Researcher: The surface our nanobody is to cover spans strands and loops of an SH3 domain-containing protein from Rhodobacterales, mixing aromatic rings with acidic side chains.

The target sequence is: MGSHQVVADWDAAYDDPILLKEGEEFWLTGKTDNWDGYVWVWAKNQAGQEGWIPDNLANSIGSKTYATTDFSALELTCRQGEELHGRAETHGWVLCKNAVGLEGWVPAKNLKRIPNP

The starting nanobody is: EVKLVESGGGLVQPGGSLRLSCAASGFKIRYFNMAWYRQTPGKQRDLVADITVDGTTNYGDSVKGRFTISRDNTKNTVYLQMNSLKPEDTAVYYCTAADAHYYLGGSGEESWGQGTQVTVSS

Computed backbone of the complex, before any changes:
Amino acid sequence: MGSHQVVADWDAAYDDPILLKEGEEFWLTGKTDNWDGYVWVWAKNQAGQEGWIPDNLANSIGSKTYATTDFSALELTCRQGEELHGRAETHGWVLCKNAVGLEGWVPAKNLKRIPNP
Amino acid sequence: EVKLVESGGGLVQPGGSLRLSCAASGFKIRYFNMAWYRQTPGKQRDLVADITVDGTTNYGDSVKGRFTISRDNTKNTVYLQMNSLKPEDTAVYYCTAADAHYYLGGSGEESWGQGTQVTVSS
């Protein structure tokens, strides 16, 4: 957590990324992505939103799957040189907030932590 | 919902032409490498053509000079223009999308449509 500087641009590519609430039933399609050694799974919710989620957010009980925590798959579009405030990190991504208050995920490899004085 | 929908297939005589469309929704194709594959029953899917985010194209040997892949990022649609069709081109044609942002260590799977049948027969 803390201040980060963007060292490479990132562009969000998905129009309506999935939002999940803790305990919400959702569905896995079987698509997976191995990103920098982390496993992501493609998920759909009841509202029809889709997106990559960390594999550990899926709690499968019998034939049904439930979210273990609140999660937003929204990514933050950002440009090299921006300063962002990170508040969470998982599976190689940092949940960041920019200067105008927009929040979303940015790959950790696109960021450099800024040391505090 | 992330979705690819192929259309434009049909029955055509040898030497004829068809134009296939692949409409994407839920994502912006401008950030994706797009491709067409085809499959005949009992065989693996074969690459027909691909087009990168920057517009570079590649074609299978059997279709070079006859087929043209193109993309229209503003319509979120990829096309396959098929000219001089032969009976050997009979297949189900599938559109695919691979995210160009998630390179090595990224997705090992592509998004696929349901396919459109092309039949070339007299």
């Amino acid at each position: 957590m803390g201040s980060h500087q963007v060292v490479a641009d990132w562009d969000a590519a998905y129009d309506d990324p999935i939002l999940l609430k803790e305990g919400e039933e959702f569905w896995l399609t079987g698509k997976t992505d191995n990103w920098d050694g982390y496993v992501w799974v493609w998920a759909k919710n009841q509202a029809g939103q889709e997106g990559w989620i960390p594999d550990n957010l899926a709690n499968s009980i019998g034939s049904k799957t439930y979210a273990t925590t609140d999660f937003s798959a929204l990514e933050l579009t950002c440009r090299q040189g921006e300063e962002l405030h990170g508040r969470a990190e998982t599976h190689g991504w940092v949940l960041c907030k920019n200067a105008v208050g927009l929040e979303g995920w940015v790959p950790a490899k696109n960021l450099k932590r800024i040391p505090n004085p | 919902e992330v979705k690819l929908v192929e259309s434009g297939g049909g029955l055509v005589q040898p030497g004829g032409s068809l134009r296939l469309s692949c409409a994407a929704s839920g994502f912006k194709i401008r950030y994706f490498n797009m491709a067409w594959y085809r499959q005949t029953p009992g065989k693996q899917r074969d690459l027909v053509a691909d087009i990168t985010v920057d517009g570079t194209t590649n074609y299978g040997d059997s279709v070079k000079g006859r087929f043209t892949i193109s993309r229209d990022n503003t319509k979120n649609t990829v096309y396959l223009q098929m000219n001089s069709l032969k009976p050997e081109d009979t297949a189900v044609y599938y559109c695919t999308a691979a995210d160009a942002h998630y390179y090595l260590g990224g997705s090992g799977e592509e998004s696929w449509g349901q396919g459109t049948q092309v039949t070339v027969s007299s």

Modeller: All structures and binding effects here are computed, with no experimental measurement behind them. Numbering runs sequentially along each chain rather than by an antibody scheme.

Researcher: Does the variant with F27K in CDR1 and S107K in CDR3 outperform the start at binding?

Modeller: No, it is predicted to underperform. Positive charges replace an aromatic ring and a small hydroxyl side chain. Neither design can be placed reliably on the target, so contacts cannot explain the drop.

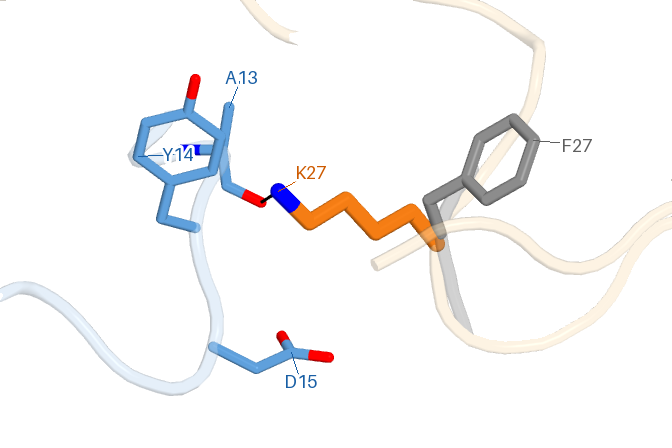
F27K near target Ala13, Tyr14 and Asp15, with the old side chain gray, the new one orange and target residues blue. Each close-up shows one of several predicted models, with close polar atoms joined by dashes; a bond that most other predictions lack is treated as absent in the text.

Researcher: Would G106T with G108K bind more weakly than the start, or more strongly?

Modeller: More weakly, the prediction says. Replacing these glycines may restrict how CDR3 bends, though the binding geometry is unresolved.

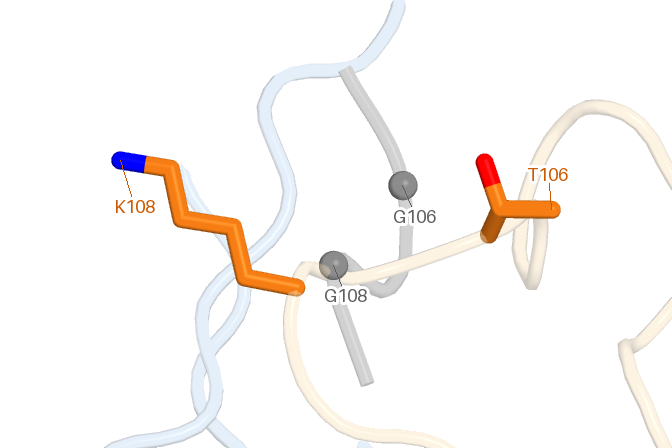
G106T and G108K, with no target residue close enough to draw.

Researcher: Would F32N in CDR1 be a gain or a loss for binding?

Modeller: A predicted loss. A small polar amide replaces the phenyl ring, suggesting that hydrophobic bulk matters here, although there is no dependable pose to inspect.

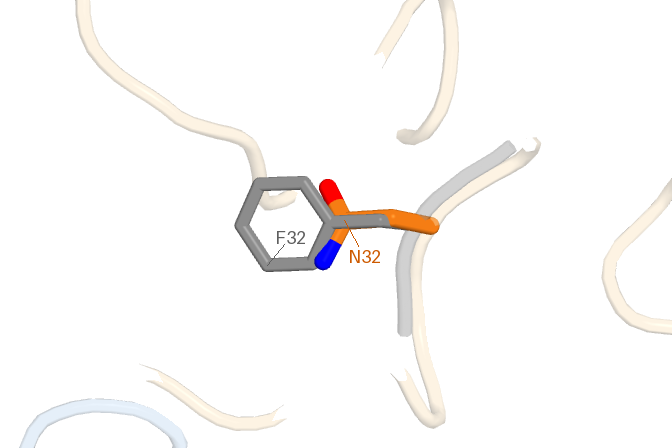
F32N, with no target residue in range.

Researcher: Describe how N33V in CDR1 with D54S in CDR2 binds compared with the start.

Modeller: It is modelled to bind more weakly. An amide becomes a branched hydrocarbon and a negative charge disappears. Their effects cannot be separated, and the placement remains uncertain.

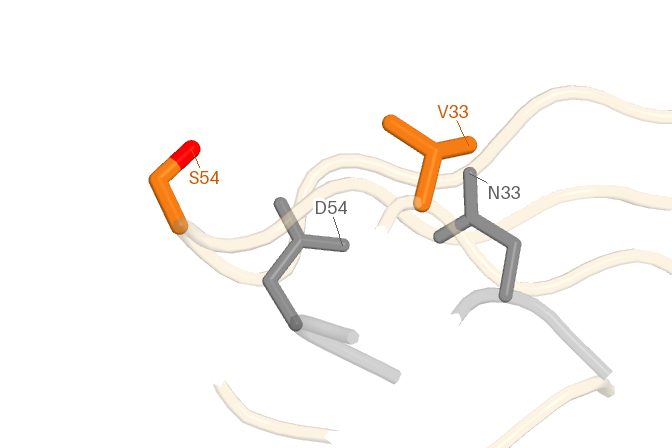
N33V and D54S, with no target residue nearby.

Researcher: Which better describes Y102S in CDR3: a stronger binder than the start, or a weaker one?

Modeller: A weaker one, by prediction. Serine keeps a hydroxyl but gives up the ring, so I infer that bulk or nonpolar surface is useful here. Its contacts are too uncertain to confirm that.

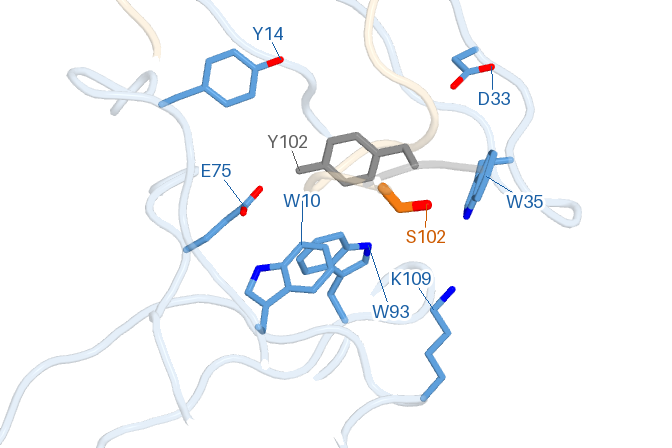
Y102S with target residues including Trp10, Trp35 and Trp93.

Researcher: Does combining D99L, G106D and S107P hurt binding?

Modeller: Yes, it is expected to. These mutations move a negative charge along CDR3 and add a leucine and a backbone-restricting proline. Without a settled pose, the cause stays open.

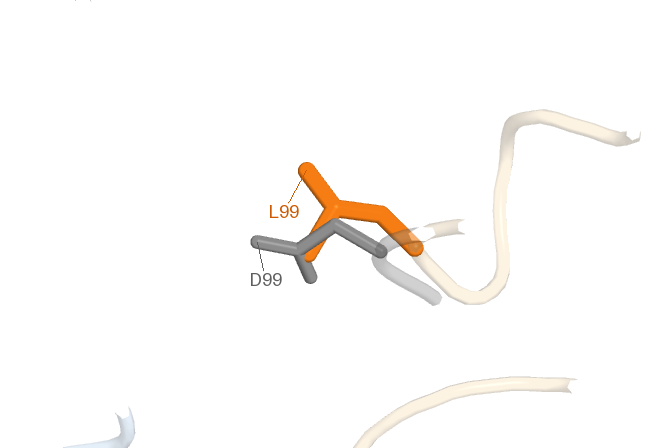
D99L, with no target residue near enough to show.

Researcher: Does G26I with G106V outperform the start?

Modeller: No, its computed binding is weaker. CDR1 and CDR3 each trade a flexible glycine for a beta-branched residue, which might strain the loops. There are no trustworthy contacts to consult.

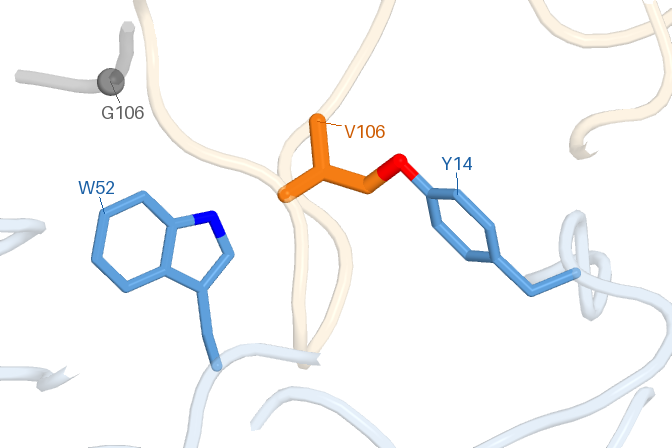
G106V near target Tyr14 and Trp52.

Researcher: Would Y102M with G105F, both in CDR3, bind more weakly or more strongly?

Modeller: More weakly, according to the model. A flexible thioether replaces tyrosine, and a ring appears where there was no side chain. The complex is too uncertain to say which matters.

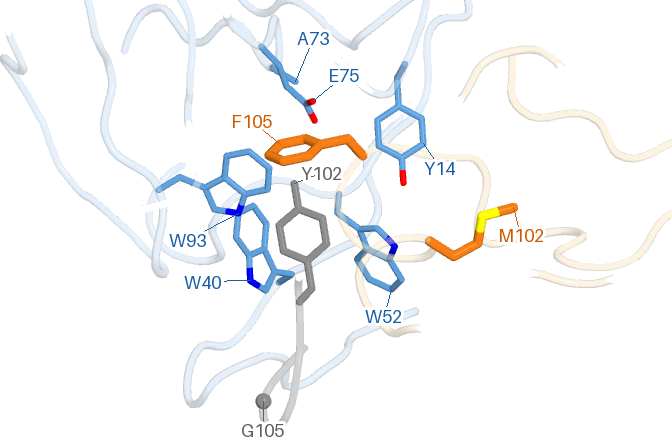
Y102M and G105F with target residues including Tyr14, Trp40, Trp52 and Trp93.

Researcher: Would K28A in CDR1 be a gain or a loss?

Modeller: A computed loss. Alanine removes a long, positive side chain that plausibly suits this acidic target, though the pose is again unresolved.

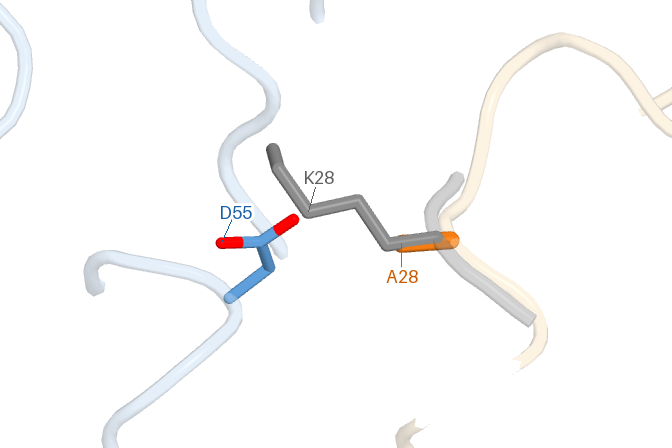
K28A near target Asp55.

Researcher: How does the variant with K28H, F32Y and G108N bind compared with the start?

Modeller: It is predicted to bind more weakly. CDR1 loses a dependable positive charge and gains a ring hydroxyl, while CDR3 loses a glycine. No reliable geometry explains the result, and the start remains the best design so far.

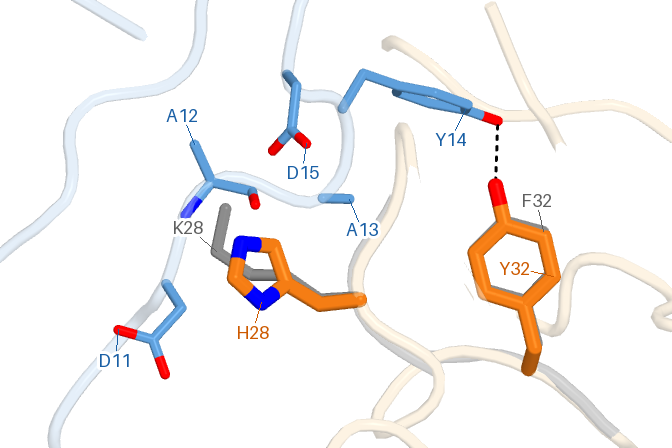
K28H and F32Y beside the target stretch from Asp11 to Asp15.

Researcher: Is the variant with Y31L in CDR1 and S107N in CDR3 a stronger binder or a weaker one?

Modeller: A far stronger one in the prediction, and it now has a well-defined pose. Binder Leu31 rests against target Asp11 and Ala13, while binder Asn107 makes no consistent contact. Leucine may fit this target loop better than the longer tyrosine, but neither mutation is tested alone. Both carry forward in the best design so far.

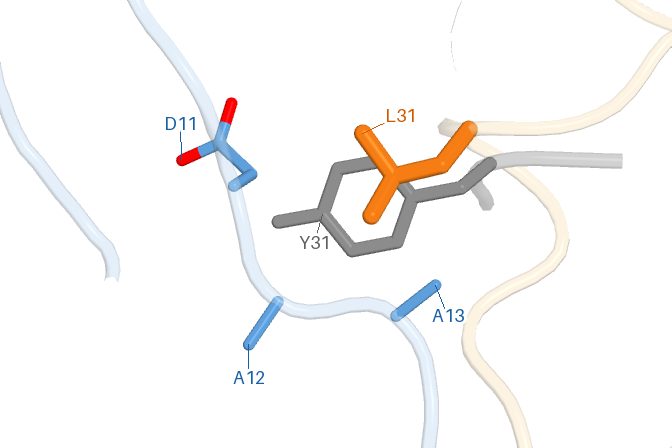
Y31L beside target Asp11, Ala12 and Ala13.

Researcher: Does adding H101R in CDR3 hurt binding?

Modeller: No, it is predicted to help. Binder His101 only grazes target Trp35. Arginine lies against target Trp10 and Ala13, hydrogen-bonds to the backbone of Asp11 and forms a salt bridge with Glu75. Its long chain and flat, charged tip seem well matched to a site offering a ring, a backbone acceptor and an acid together. H101R is kept.

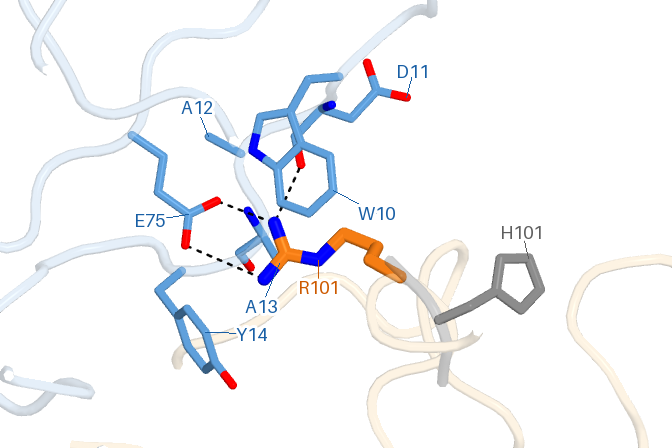
H101R with target residues including Trp10, Asp11, Ala13 and Glu75.

Researcher: Does D99P with N107S, both in CDR3, outperform the best design so far?

Modeller: No, its modelled binding is far weaker. Binder position 99 only brushes target Tyr14 with either side chain. At binder position 107, a backbone hydrogen bond with target Asp33 gives way to contact with Trp42.

The whole binder also moves. Its Val2 leaves target Trp42 and Glu50, and its Arg101 leaves target Ala13. Its Tyr103 settles against target Trp10 and Ala13, and its Arg30 approaches the like-charged target Arg79. Proline may reshape CDR3, though the two mutations are not separated. Neither is kept.

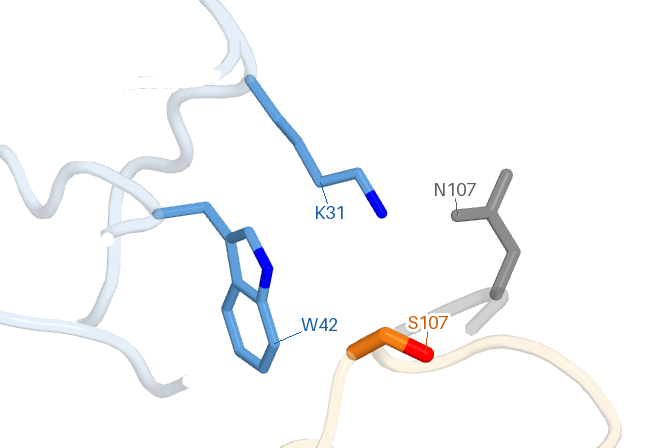
N107S near target Lys31 and Trp42.

Researcher: Would K28S, R101H and Y102M together bind more weakly than the best design so far, or more strongly?

Modeller: Far more weakly, by prediction, and the pose becomes uncertain. Beforehand, binder Lys28 has a backbone hydrogen bond with target Ala13 and a salt bridge with Asp15. Binder Arg101 pairs with target Glu75, and binder Tyr102 sits against target Trp35 and Trp93. Removing those charges and the ring probably undermines CDR1 and CDR3 at once.

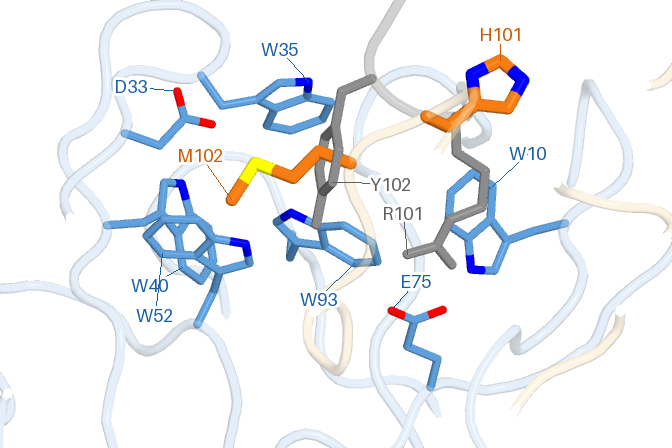
R101H and Y102M with target residues including Trp10, Trp35, Glu75 and Trp93.

Researcher: Would F27M with K28L in CDR1 be a gain or a loss?

Modeller: A large predicted loss. Methionine still touches target Tyr14, as phenylalanine does. Leucine retains the backbone bond with target Ala13 but cannot form the salt bridge with Asp15.

The binder changes position too. Its Val2 loses target Trp42 and Glu50, and its Arg101 loses target Ala13. New contacts, from binder Glu1 to target Asp16 and from binder Tyr103 to target Trp10 and Ala13, apparently do not compensate. The missing charge is a plausible cause, consistent with K28A, but the missing ring may contribute.

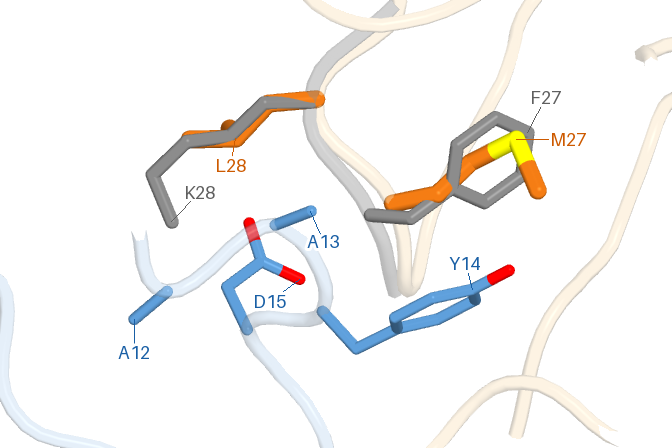
F27M and K28L beside target Ala12, Ala13, Tyr14 and Asp15.

Researcher: Describe how Y102I, N107Q and S111W, all in CDR3, bind compared with the best design so far.

Modeller: That variant is expected to bind more tightly. Binder Ile102 keeps tyrosine's contact with target Trp35 and exchanges Trp93 for Trp10. Where binder Ser111 hydrogen-bonds to target Lys31, tryptophan lies against both Lys31 and target Trp42. Binder Gln107 has no lasting contact, and binder positions 107 and 108 lose their backbone hydrogen bonds with target Asp33.

Nearby, binder Glu110 gains a backbone hydrogen bond with target Lys31, and binder Glu109 meets target Asp33 despite their like charges. Added nonpolar contact may outweigh the lost bonds, but the credit belongs to the set. All three mutations carry forward.

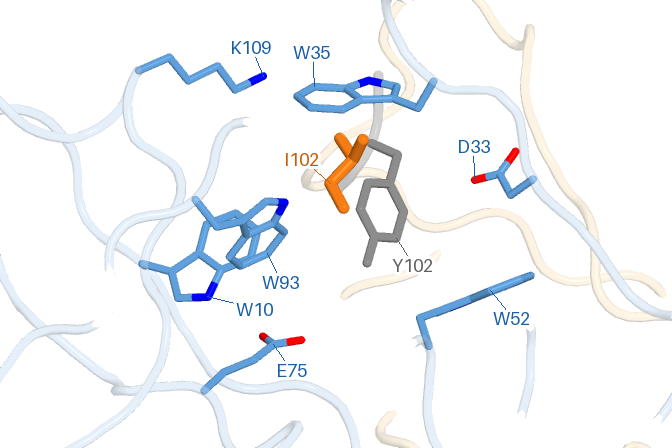
Y102I with target residues including Trp10, Trp35 and Trp93.

Researcher: Which better describes F32E in CDR1: a stronger binder than that design, or a weaker one?

Modeller: A far weaker one in the model. Binder Phe32 covers target Ala13, whereas the glutamate variant cannot be placed reliably. A carboxylate is probably a poor partner for a methyl group in an already acidic loop. The drop with neutral F32N suggests that losing the ring matters as well.

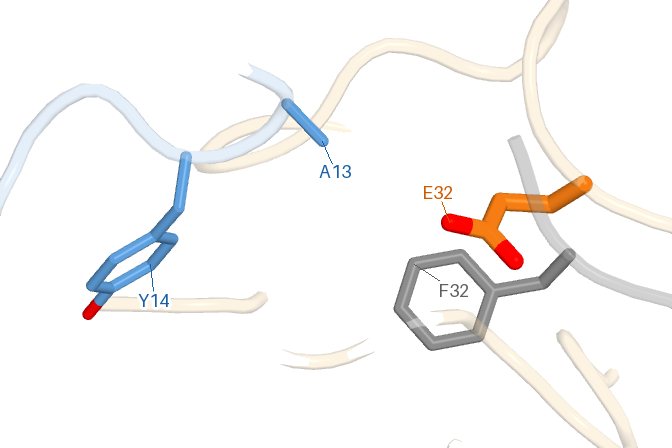
F32E near target Ala13 and Tyr14.

Researcher: Does F32L with Y103M in CDR3 hurt binding?

Modeller: Yes, predicted binding falls sharply, and no clear pose remains. Leucine is hydrophobic but lacks the flat face that binder Phe32 offers target Ala13. Methionine lacks the hydroxyl of binder Tyr103, a residue that hydrogen-bonds to target Asp33. Either mutation, or both, could be responsible.

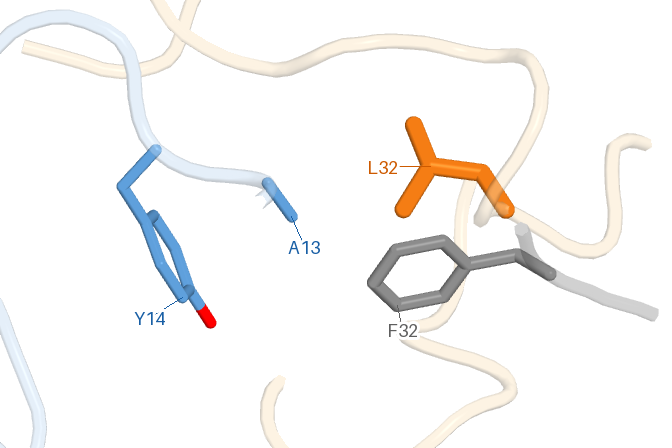
F32L near target Ala13 and Tyr14.

Researcher: Does G26K with K28F, both in CDR1, outperform the best design so far?

Modeller: No, it is computed to underperform. Both positions keep their backbone bonds, to target Asp15 and Ala13 respectively. Binder Lys26 adds packing and a salt bridge with target Asp16, plus a hydrogen bond to the backbone of target Gly48. Binder Phe28 leans on target Ala13 and Asp15, but the Asp15 salt bridge is gone. Elsewhere, binder Val2 gains packing with target Glu50, and binder Glu109 hydrogen-bonds to target Tyr14.

The added contacts do not explain the decline. Perhaps the original salt bridge, or glycine's backbone freedom, is worth more. Neither mutation is kept.

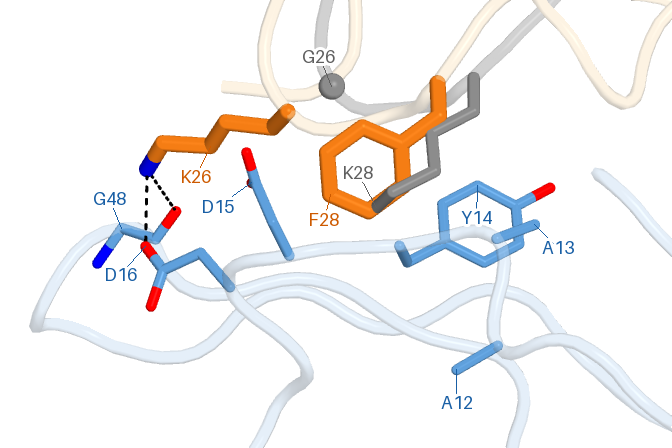
G26K and K28F with target residues including Ala13, Asp15, Asp16 and Gly48.

Researcher: Which design is best overall?

Modeller: The one carrying Y31L, H101R, Y102I, S107Q and S111W relative to the start. Its predicted binding is far stronger than the start's, and its interface is modelled with confidence.

Its sequence is: EVKLVESGGGLVQPGGSLRLSCAASGFKIRLFNMAWYRQTPGKQRDLVADITVDGTTNYGDSVKGRFTISRDNTKNTVYLQMNSLKPEDTAVYYCTAADARIYLGGQGEEWWGQGTQVTVSS

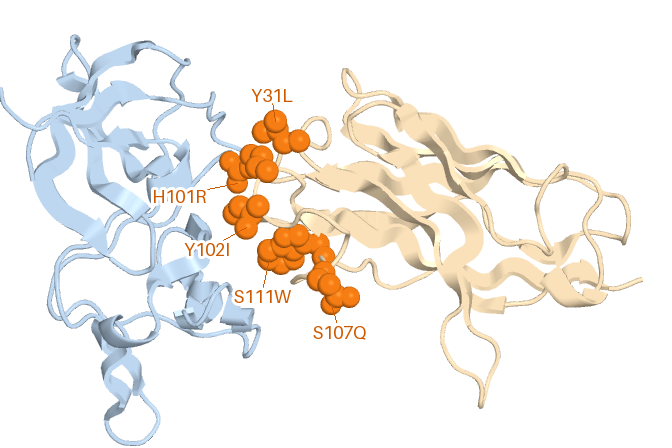
The whole final complex, with the target pale blue, the binder pale orange and side chains that differ from the start as orange spheres.

Researcher: What does this target want from a binder?

Modeller: The predictions favor a CDR1 that follows the target loop from Asp11 to Asp15. Binder Gly26 and Lys28 pair with its backbone, while the positive Lys28 and Arg30 meet target Asp15 and Asp11. Hydrophobic side chains cover the rest, with binder Phe27 on target Tyr14, and binder Leu31 and Phe32 on target Ala13.

In CDR3, they favor arginine at 101, reaching target Trp10 and Glu75, which is the only gain isolated to a single mutation. Bulky nonpolar residues appear to suit the target's tryptophans, with binder Ile102 on Trp10 and Trp35, and binder Trp111 and framework Val2 on Trp42. Binder Tyr103 hydrogen-bonds to target Asp33, and binder Glu109 forms a salt bridge with target Lys31.

They disfavor removing the binder's positive charge at 28, putting a polar or acidic residue at 32, and shrinking 102 to serine. Variants that replace loop glycines or introduce CDR3 prolines also have weaker predicted binding, though each carries several mutations, so that warning is less certain.